Engineer: The target is a secreted alpha-galactosidase from Burkholderiaceae.

Target sequence: MSSCGACSGGQDVGYVGNGDGTSNGTLTINGISVAADGTYSVAIAYVNGDSAPRSAQLSFDGAAPVSVSFPSTGGWGNVSTLTVTGAFRQGSANTLKFANPTGWAPDIDGIGAPAKQ

Starting nanobody sequence: QVQLQESGGGLVQAGGSLRLSCTVSGRIDINGYMGWFRQAAGKGREFVAAMDLSDGDTYHTDSVKGRFTISKDSAKNTMYLQMNSLKPEDTAVYYCAHHVFILSDGWYRPHVNWGQGTQVTVSS

In silico complex, binder last:
């Protein structure tokens, strides 16, 4: 079941993006644990039921955001994954933030435990 | 998991103020978001305000910006919503919520805990 407030009926807390021009919601996944400083691969489970790609701006531990395109999943009941990379620091205080100041981001269903490169 | 109990709702005249409280029982995580949602009669639940517990950043829906302020008191395990300049359209049941991604099965997945809600009624 999707966890995006724009995508599911009543169980989500946040809305990511600004597709209505007013909400400007963001999502921060925090408490991400890694065993060492370094660059990590992170799988993102997402839903994008639009026919066009949706974008999100991703920030690792508050670093400058990187724009990522999330292709259609073919329906709001379909989850796909894609992988991004970024730097984390040893410990359990790491964050990954998703935003889109100009449109809707995909629904984010989760991220995989980071895998060190 | 946390358990959430709202209080502070009531009947107030337009232009007035209320302060809602959300008391957290059990242990509180410093991860995730604590926030407020509201549901007017016959409507869906809508986002009002939230705080990222890791850094204290706050977010408010546009219709309440400048009027509502979310805050917390960590010593009391309590989240607050200060509601000023209330309007009849703010009438709703207000819910406290905790949203957190929790590692399980190799994935960080979202979990949401809801309070029971507190009624706010703003008369004209």
């Amino acid at each position: 079941m999707s966890s995006c407030g724009a995508c599911s009926g009543g169980q989500d807390v946040g809305y990511v993006g600004n597709g209505d021009g007013t909400s400007n919601g963001t999502l921060t996944i925090n408490g991400i644990s890694v065993a060492a400083d370094g660059t990590y691969s992170v799988a993102i489970a997402y839903v994008n039921g639009d026919s066009a790609p949706r974008s999100a701006q991703l920030s690792f531990d508050g670093a400058a955001p990187v724009s990522v395109s999330f292709p259609s999943t073919g329906g709001w009941g379909n989850v796909s994954t894609l992988t991004v990379t970024g730097a984390f620091r040893q410990g359990s205080a790491n964050t990954l933030k998703f935003a889109n100041p100009t449109g809707w981001a995909p629904d984010i269903d989760g991220i995989g435990a980071p895998a060190k490169q | 998991q946390v358990q959430l109990q709202e209080s502070g709702g009531g009947l107030v005249q337009a232009g007035g103020s209320l302060r809602l409280s959300c008391t957290v029982s059990g242990r509180i995580d410093i991860n995730g978001y604590m926030g407020w949602f509201r549901q007017a009669a016959g409507k869906g639940r809508e986002f009002v305000a939230a705080m990222d517990l890791s850094d204290g950043d706050t977010y408010h829906t546009d219709s309440v910006k400048g009027r509502f302020t979310i805050s917390k008191d960590s010593a009391k395990n309590t989240m607050y919503l200060q509601m000023n300049s209330l309007k009849p359209e703010d009438t709703a049941v207000y819910y406290c919520a905790h949203h957190v991604f929790i590692l399980s099965d190799g994935w960080y997945r979202p979990h949401v805990n809801w309070g029971q809600g507190t009624q706010v009624t703003v008369s004209s």

Analyst: All structures and binding effects here are computed estimates that experiments would have to confirm.

Engineer: The first trial puts arginine in place of Trp107 in the binder's CDR3, whose ring lies against target Ala43, Ala45 and Gly110 through Gly112. What happens?

Analyst: Predicted binding is weaker. Arginine forms a salt bridge with target Asp109 but loses Ala43. The charge pair probably cannot replace a broad ring covering small residues.

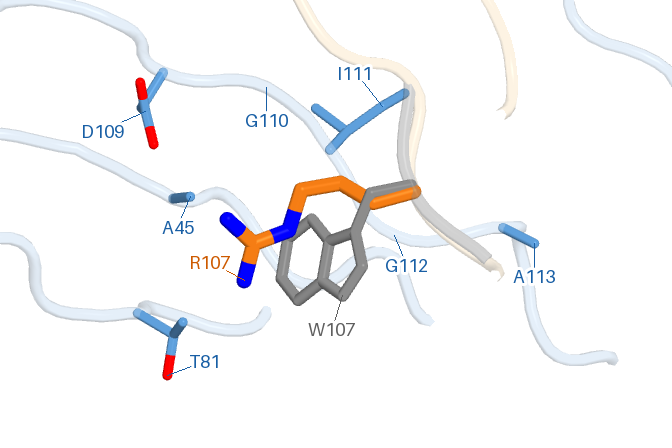
Arginine (orange) in place of Trp107 (gray), with target residues including Ala45 and Asp109 in blue. The close-ups each come from a single predicted structure, whose polar contacts are dashed; the text follows the consensus of the predictions, so the two can differ.

Engineer: What about arginine in place of Gly32 in CDR1, whose backbone hydrogen-bonds to target Asn30?

Analyst: It underperforms in silico. The bond disappears and arginine only grazes Asn30, suggesting that a side chain hinders the backbone's approach.

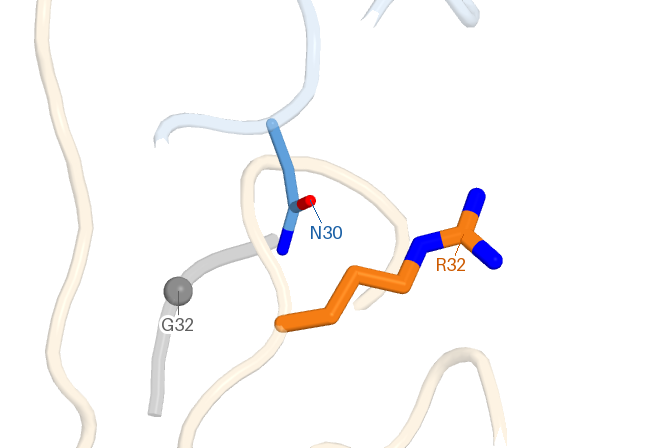
Arginine in place of Gly32, beside target Asn30.

Engineer: Asp52 in CDR2 only brushes target Thr28 and Asn30. How does leucine in place of Asp52 fare?

Analyst: It is predicted to bind more tightly and becomes the parent, the design that further changes build on. Leucine rests against Thr28, whose methyl group may suit a nonpolar neighbor. Elsewhere, binder His99 gains contacts with target Ala6 and Cys7, while binder Tyr59 loses its hydrogen bond to target Thr26.

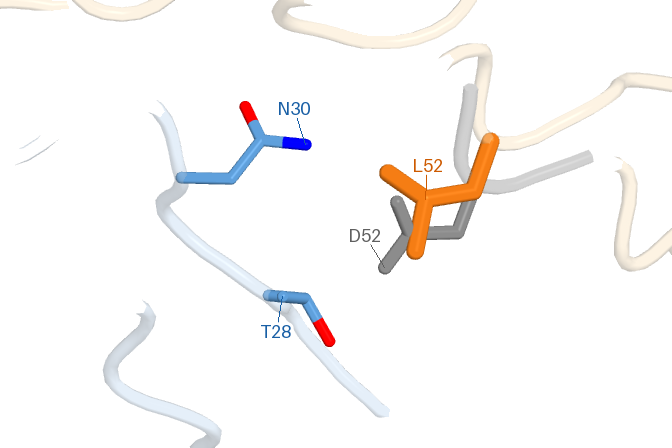
Leucine in place of Asp52, with target Thr28 and Asn30.

Engineer: Tyr108 in CDR3 touches target Ile32, Ile111 and Ala113, hydrogen-bonds to Ser33's backbone, and pairs backbones with Ile111. What does leucine in place of Tyr108 do?

Analyst: The predicted effect is strongly negative. Of those partners only Ile111 remains, and the binder shifts. Leucine probably lacks the reach, and has no hydroxyl to offer Ser33.

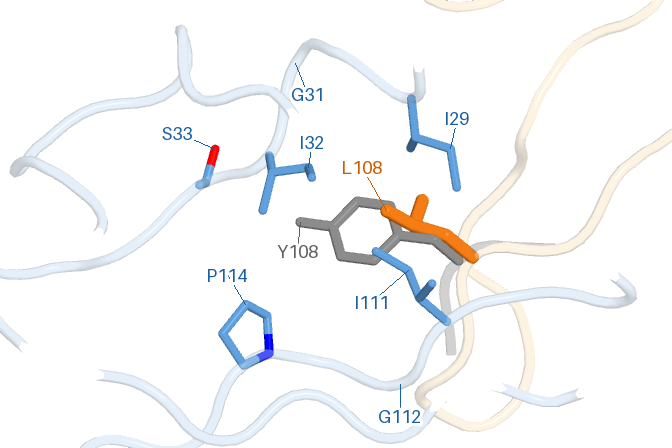
Leucine in place of Tyr108, near target Ile32, Ser33 and Ile111.

Engineer: And glycine in place of His99? That CDR3 histidine contacts target Ala6 and Cys7, hydrogen-bonding to Ala6's backbone.

Analyst: Predicted binding is much weaker. Glycine makes no lasting contact, and binder Gly32 and Tyr33 lose their hydrogen bonds to the target. Removing the side chain may loosen the neighboring loops.

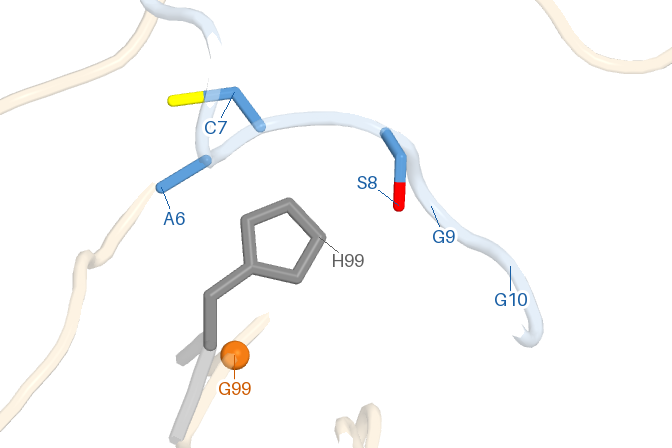
Glycine in place of His99, with target Ala6 through Gly10.

Engineer: Next is isoleucine in place of Pro110, a CDR3 residue resting on target Gln11.

Analyst: This design is predicted to bind more weakly. Isoleucine keeps Gln11 and adds target Ala6, but binder His99 loses its hydrogen bond and binder Phe101 leaves target Gly110. Proline's rigidity may help position the loop.

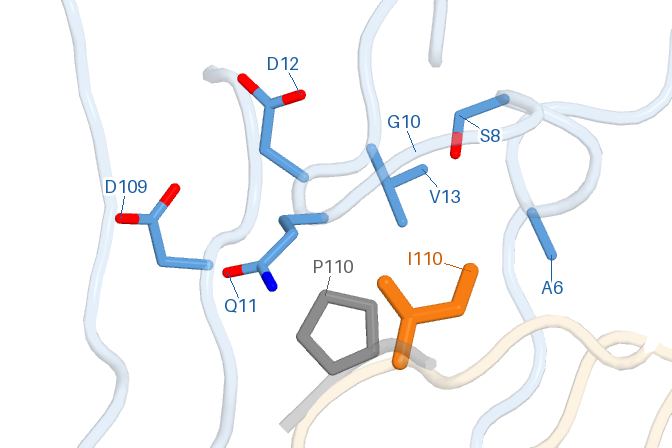
Isoleucine in place of Pro110, near target Ala6 and Gln11.

Engineer: In this parent, binder Trp107 touches target Thr81 as well as its original partners. What about histidine in place of Trp107?

Analyst: It underperforms badly in silico. Histidine retains only target Gly112. As with arginine, the likely cost is losing tryptophan's wide nonpolar face.

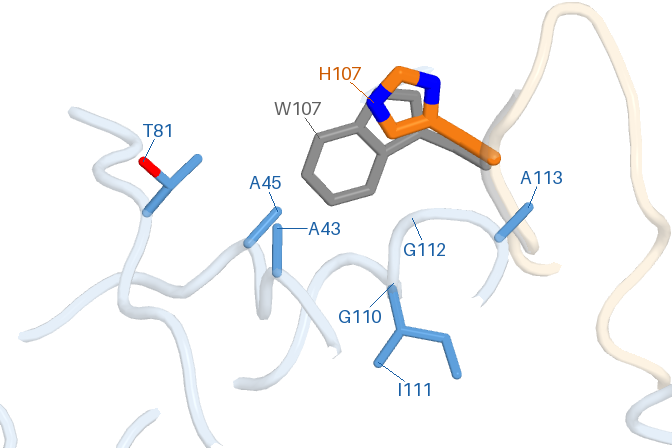
Histidine in place of Trp107, with target Ala43, Ala45, Thr81 and Gly112.

Engineer: Phe101 in CDR3 sits against target Val13, Leu27, Ile29 and Gly110. How does serine in place of Phe101 compare?

Analyst: Predicted binding is far weaker. The binder moves, and serine keeps only Ile29 from that group while hydrogen-bonding to target Asn30. The polar gains apparently cannot repay the lost hydrophobic packing.

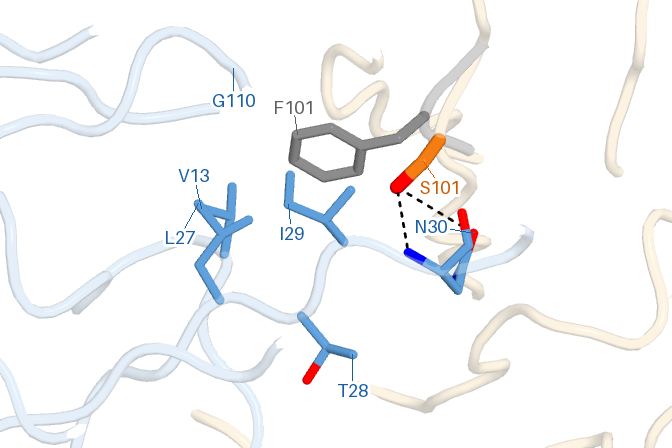
Serine in place of Phe101, near target Val13, Leu27, Ile29 and Asn30.

Engineer: Tyr33 in CDR1 contacts target Cys4, Ala6 and Cys7 and hydrogen-bonds to Thr28's backbone. What follows from valine in place of Tyr33?

Analyst: The predicted effect is sharply negative. Valine finds no stable partner, the binder repositions, and its Gly32 loses the bond to target Asn30. Valine is probably too short to span the gap.

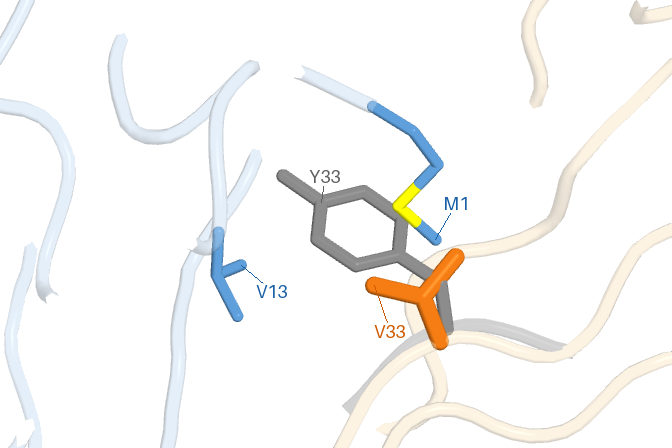
Valine in place of Tyr33, with the old binder overlaid on the new pose near target Met1 and Val13.

Engineer: And proline in place of Tyr108, the binder residue that pairs backbones with target Ile111?

Analyst: It underperforms by a wide margin in silico. No reliable bound arrangement emerges, so its contacts are unknown. Proline lacks both the aromatic ring and a backbone NH, which could disrupt packing and pairing together.

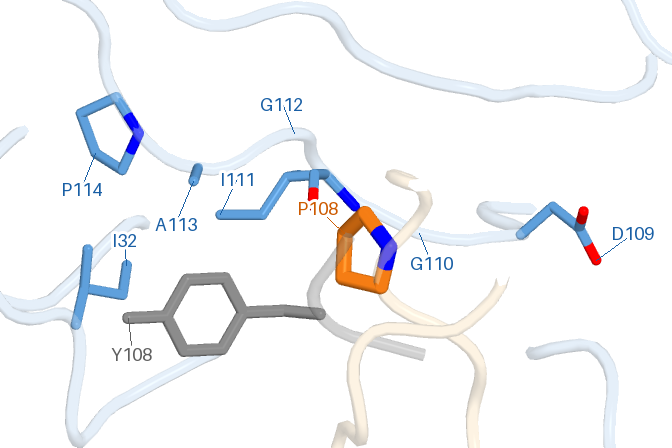
Proline in place of Tyr108, overlaid on the parent's pose near target Ile32, Ile111 and Ala113.

Engineer: What about aspartate in place of Gly32, where the binder's backbone bonds to target Asn30?

Analyst: That variant is predicted to bind much more weakly. Aspartate hardly meets Asn30, and binder Leu52, Ser54 and Phe101 lose contacts too. With either charge disfavored, glycine's size or backbone freedom probably matters most.

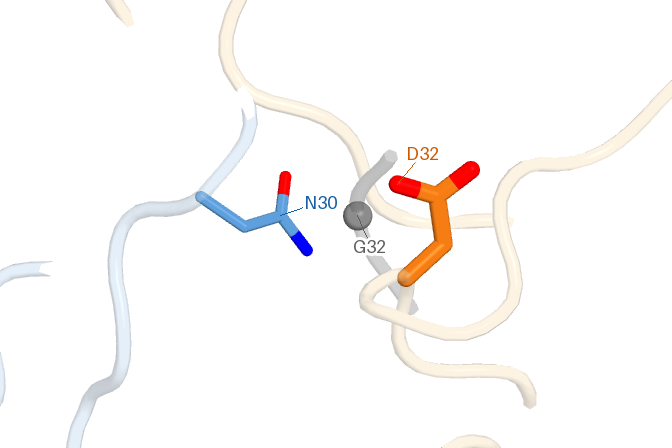
Aspartate in place of Gly32, beside target Asn30.

Engineer: Now phenylalanine in place of Tyr33, which links the binder to the target's N-terminal segment and Thr28 backbone.

Analyst: Predicted binding is considerably weaker. The ring still touches target Cys4 and Ala6, but the Thr28 bond goes, along with contacts from binder Gly32 and Leu52. Only the hydroxyl is removed, so it likely anchors this region.

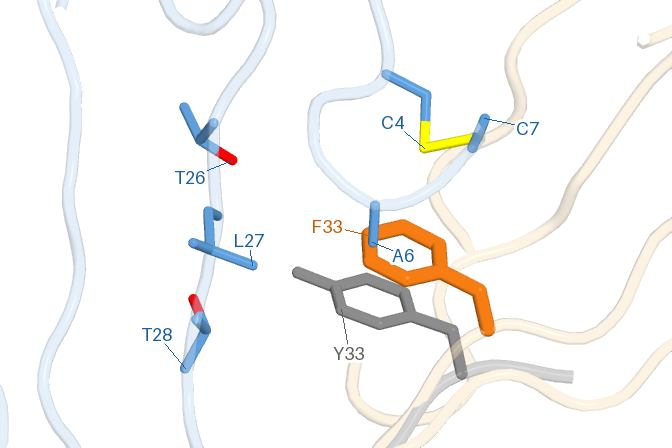
Phenylalanine in place of Tyr33, with target Cys4, Ala6, Cys7 and Thr28.

Engineer: How about threonine in place of Tyr108, whose ring lies among target Ile32, Ile111 and Ala113?

Analyst: In silico, it greatly underperforms the parent. Threonine keeps just the backbone bond to Ile111, and the binder shifts. As with leucine, backbone pairing seems insufficient without tyrosine's side chain.

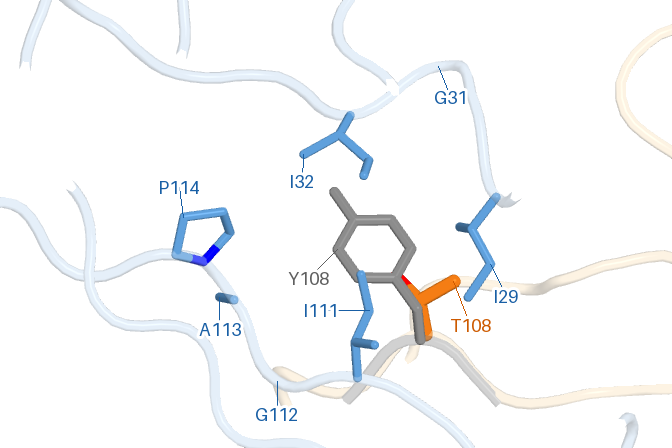
Threonine in place of Tyr108, near target Ile32, Ile111 and Ala113.

Engineer: Binder Leu52 leans on target Thr28. What does serine in place of Leu52 do?

Analyst: It has a large negative predicted effect. Serine holds no consistent contact, and binder Gly32 loses its bond to target Asn30. Together with the aspartate result, this suggests a preference for nonpolar bulk.

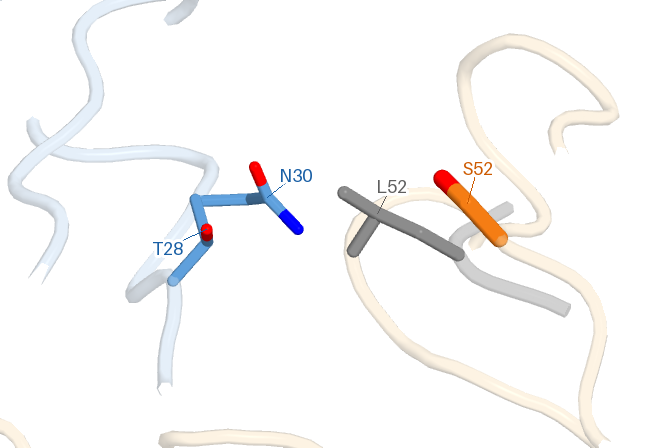
Serine in place of Leu52, with target Thr28 and Asn30.

Engineer: Arg109 in CDR3 forms a salt bridge with target Asp109. What about glutamine in place of Arg109?

Analyst: Predicted binding is essentially unchanged, and the parent keeps arginine. Glutamine only skims Asp109, so the bridge may add little, perhaps because water competes for both charges.

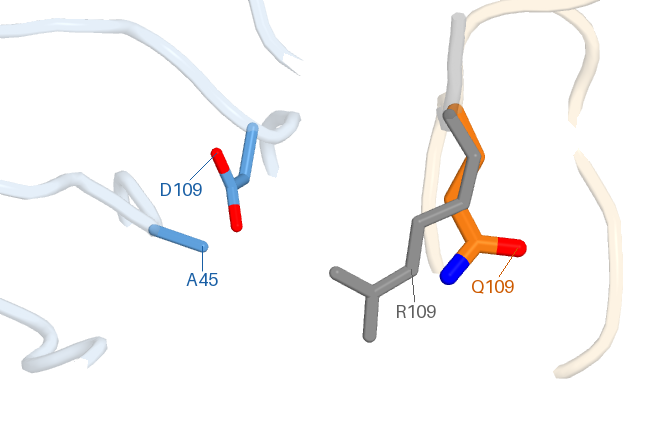
Glutamine in place of Arg109, with target Ala45 and Asp109.

Engineer: And leucine in place of His99, the binder residue that bonds to target Ala6 and touches Cys7?

Analyst: It outperforms the parent in silico and replaces it. Leucine has no persistent target contact, but the binder shifts. Its Phe47 and Tyr59 reach target Val16, with Tyr59 also meeting Gly17, while contacts with target Cys4, Ala6 and Ser8 disappear. Leucine's own contacts don't explain the gain. Its bulk may support the loops in a way glycine cannot.

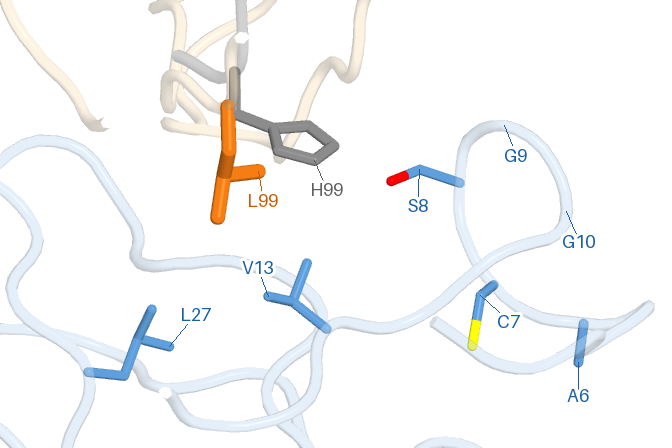
Leucine in place of His99, with target Ala6, Cys7, Val13 and Leu27.

Engineer: Ser104 in CDR3 has no regular partner on the target. How does isoleucine in place of Ser104 fare?

Analyst: The predicted effect is about neutral, so serine stays. Isoleucine doesn't engage the target either, which probably explains the indifference.

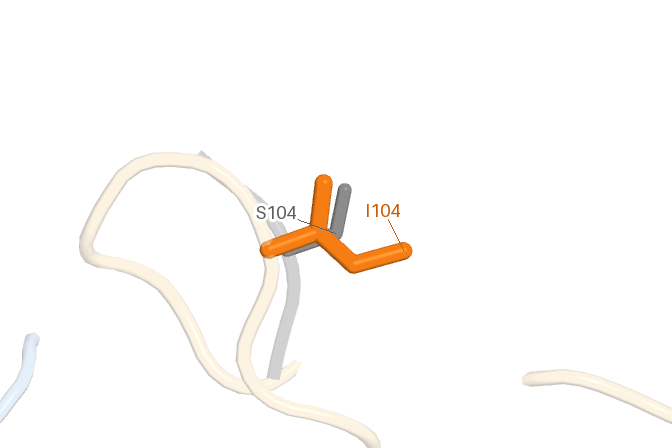
Isoleucine in place of Ser104, with no target residue close enough to show.

Engineer: Which design is best overall?

Analyst: The one with leucine in place of both Asp52 and His99. It is predicted to bind far more tightly than the starting design, with a confidently modelled interface.

Final sequence: QVQLQESGGGLVQAGGSLRLSCTVSGRIDINGYMGWFRQAAGKGREFVAAMLLSDGDTYHTDSVKGRFTISKDSAKNTMYLQMNSLKPEDTAVYYCAHLVFILSDGWYRPHVNWGQGTQVTVSS

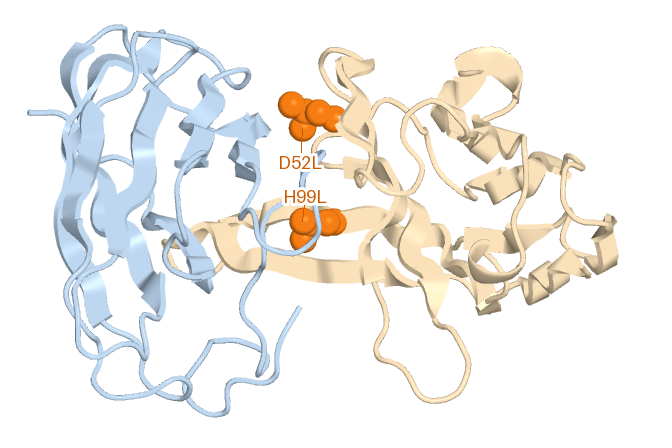
The final complex, with the target pale blue, the binder pale orange, and the changed Leu52 and Leu99 side chains as orange spheres.

Engineer: What does this target want from a binder?

Analyst: The predictions favor large CDR3 aromatics covering the target's strands: binder Phe101 on target Leu27 and Ile29, binder Trp107 across target Ala43, Ala45 and Gly110 through Gly112, and binder Tyr108 against target Ile32 with its backbone paired to Ile111.

Around target Thr28 and Asn30, they favor glycine at binder position 32, tyrosine with its hydroxyl at 33, and nonpolar leucine at 52. Leucine at 99 and proline at 110 are also preferred, possibly for loop shape, while binder positions 104 and 109 tolerate the changes tried.

They disfavor shrinking the aromatics, adding a charged side chain at 32, stripping bulk from 52 or 99, and trading broad nonpolar packing for a new salt bridge or hydrogen bond.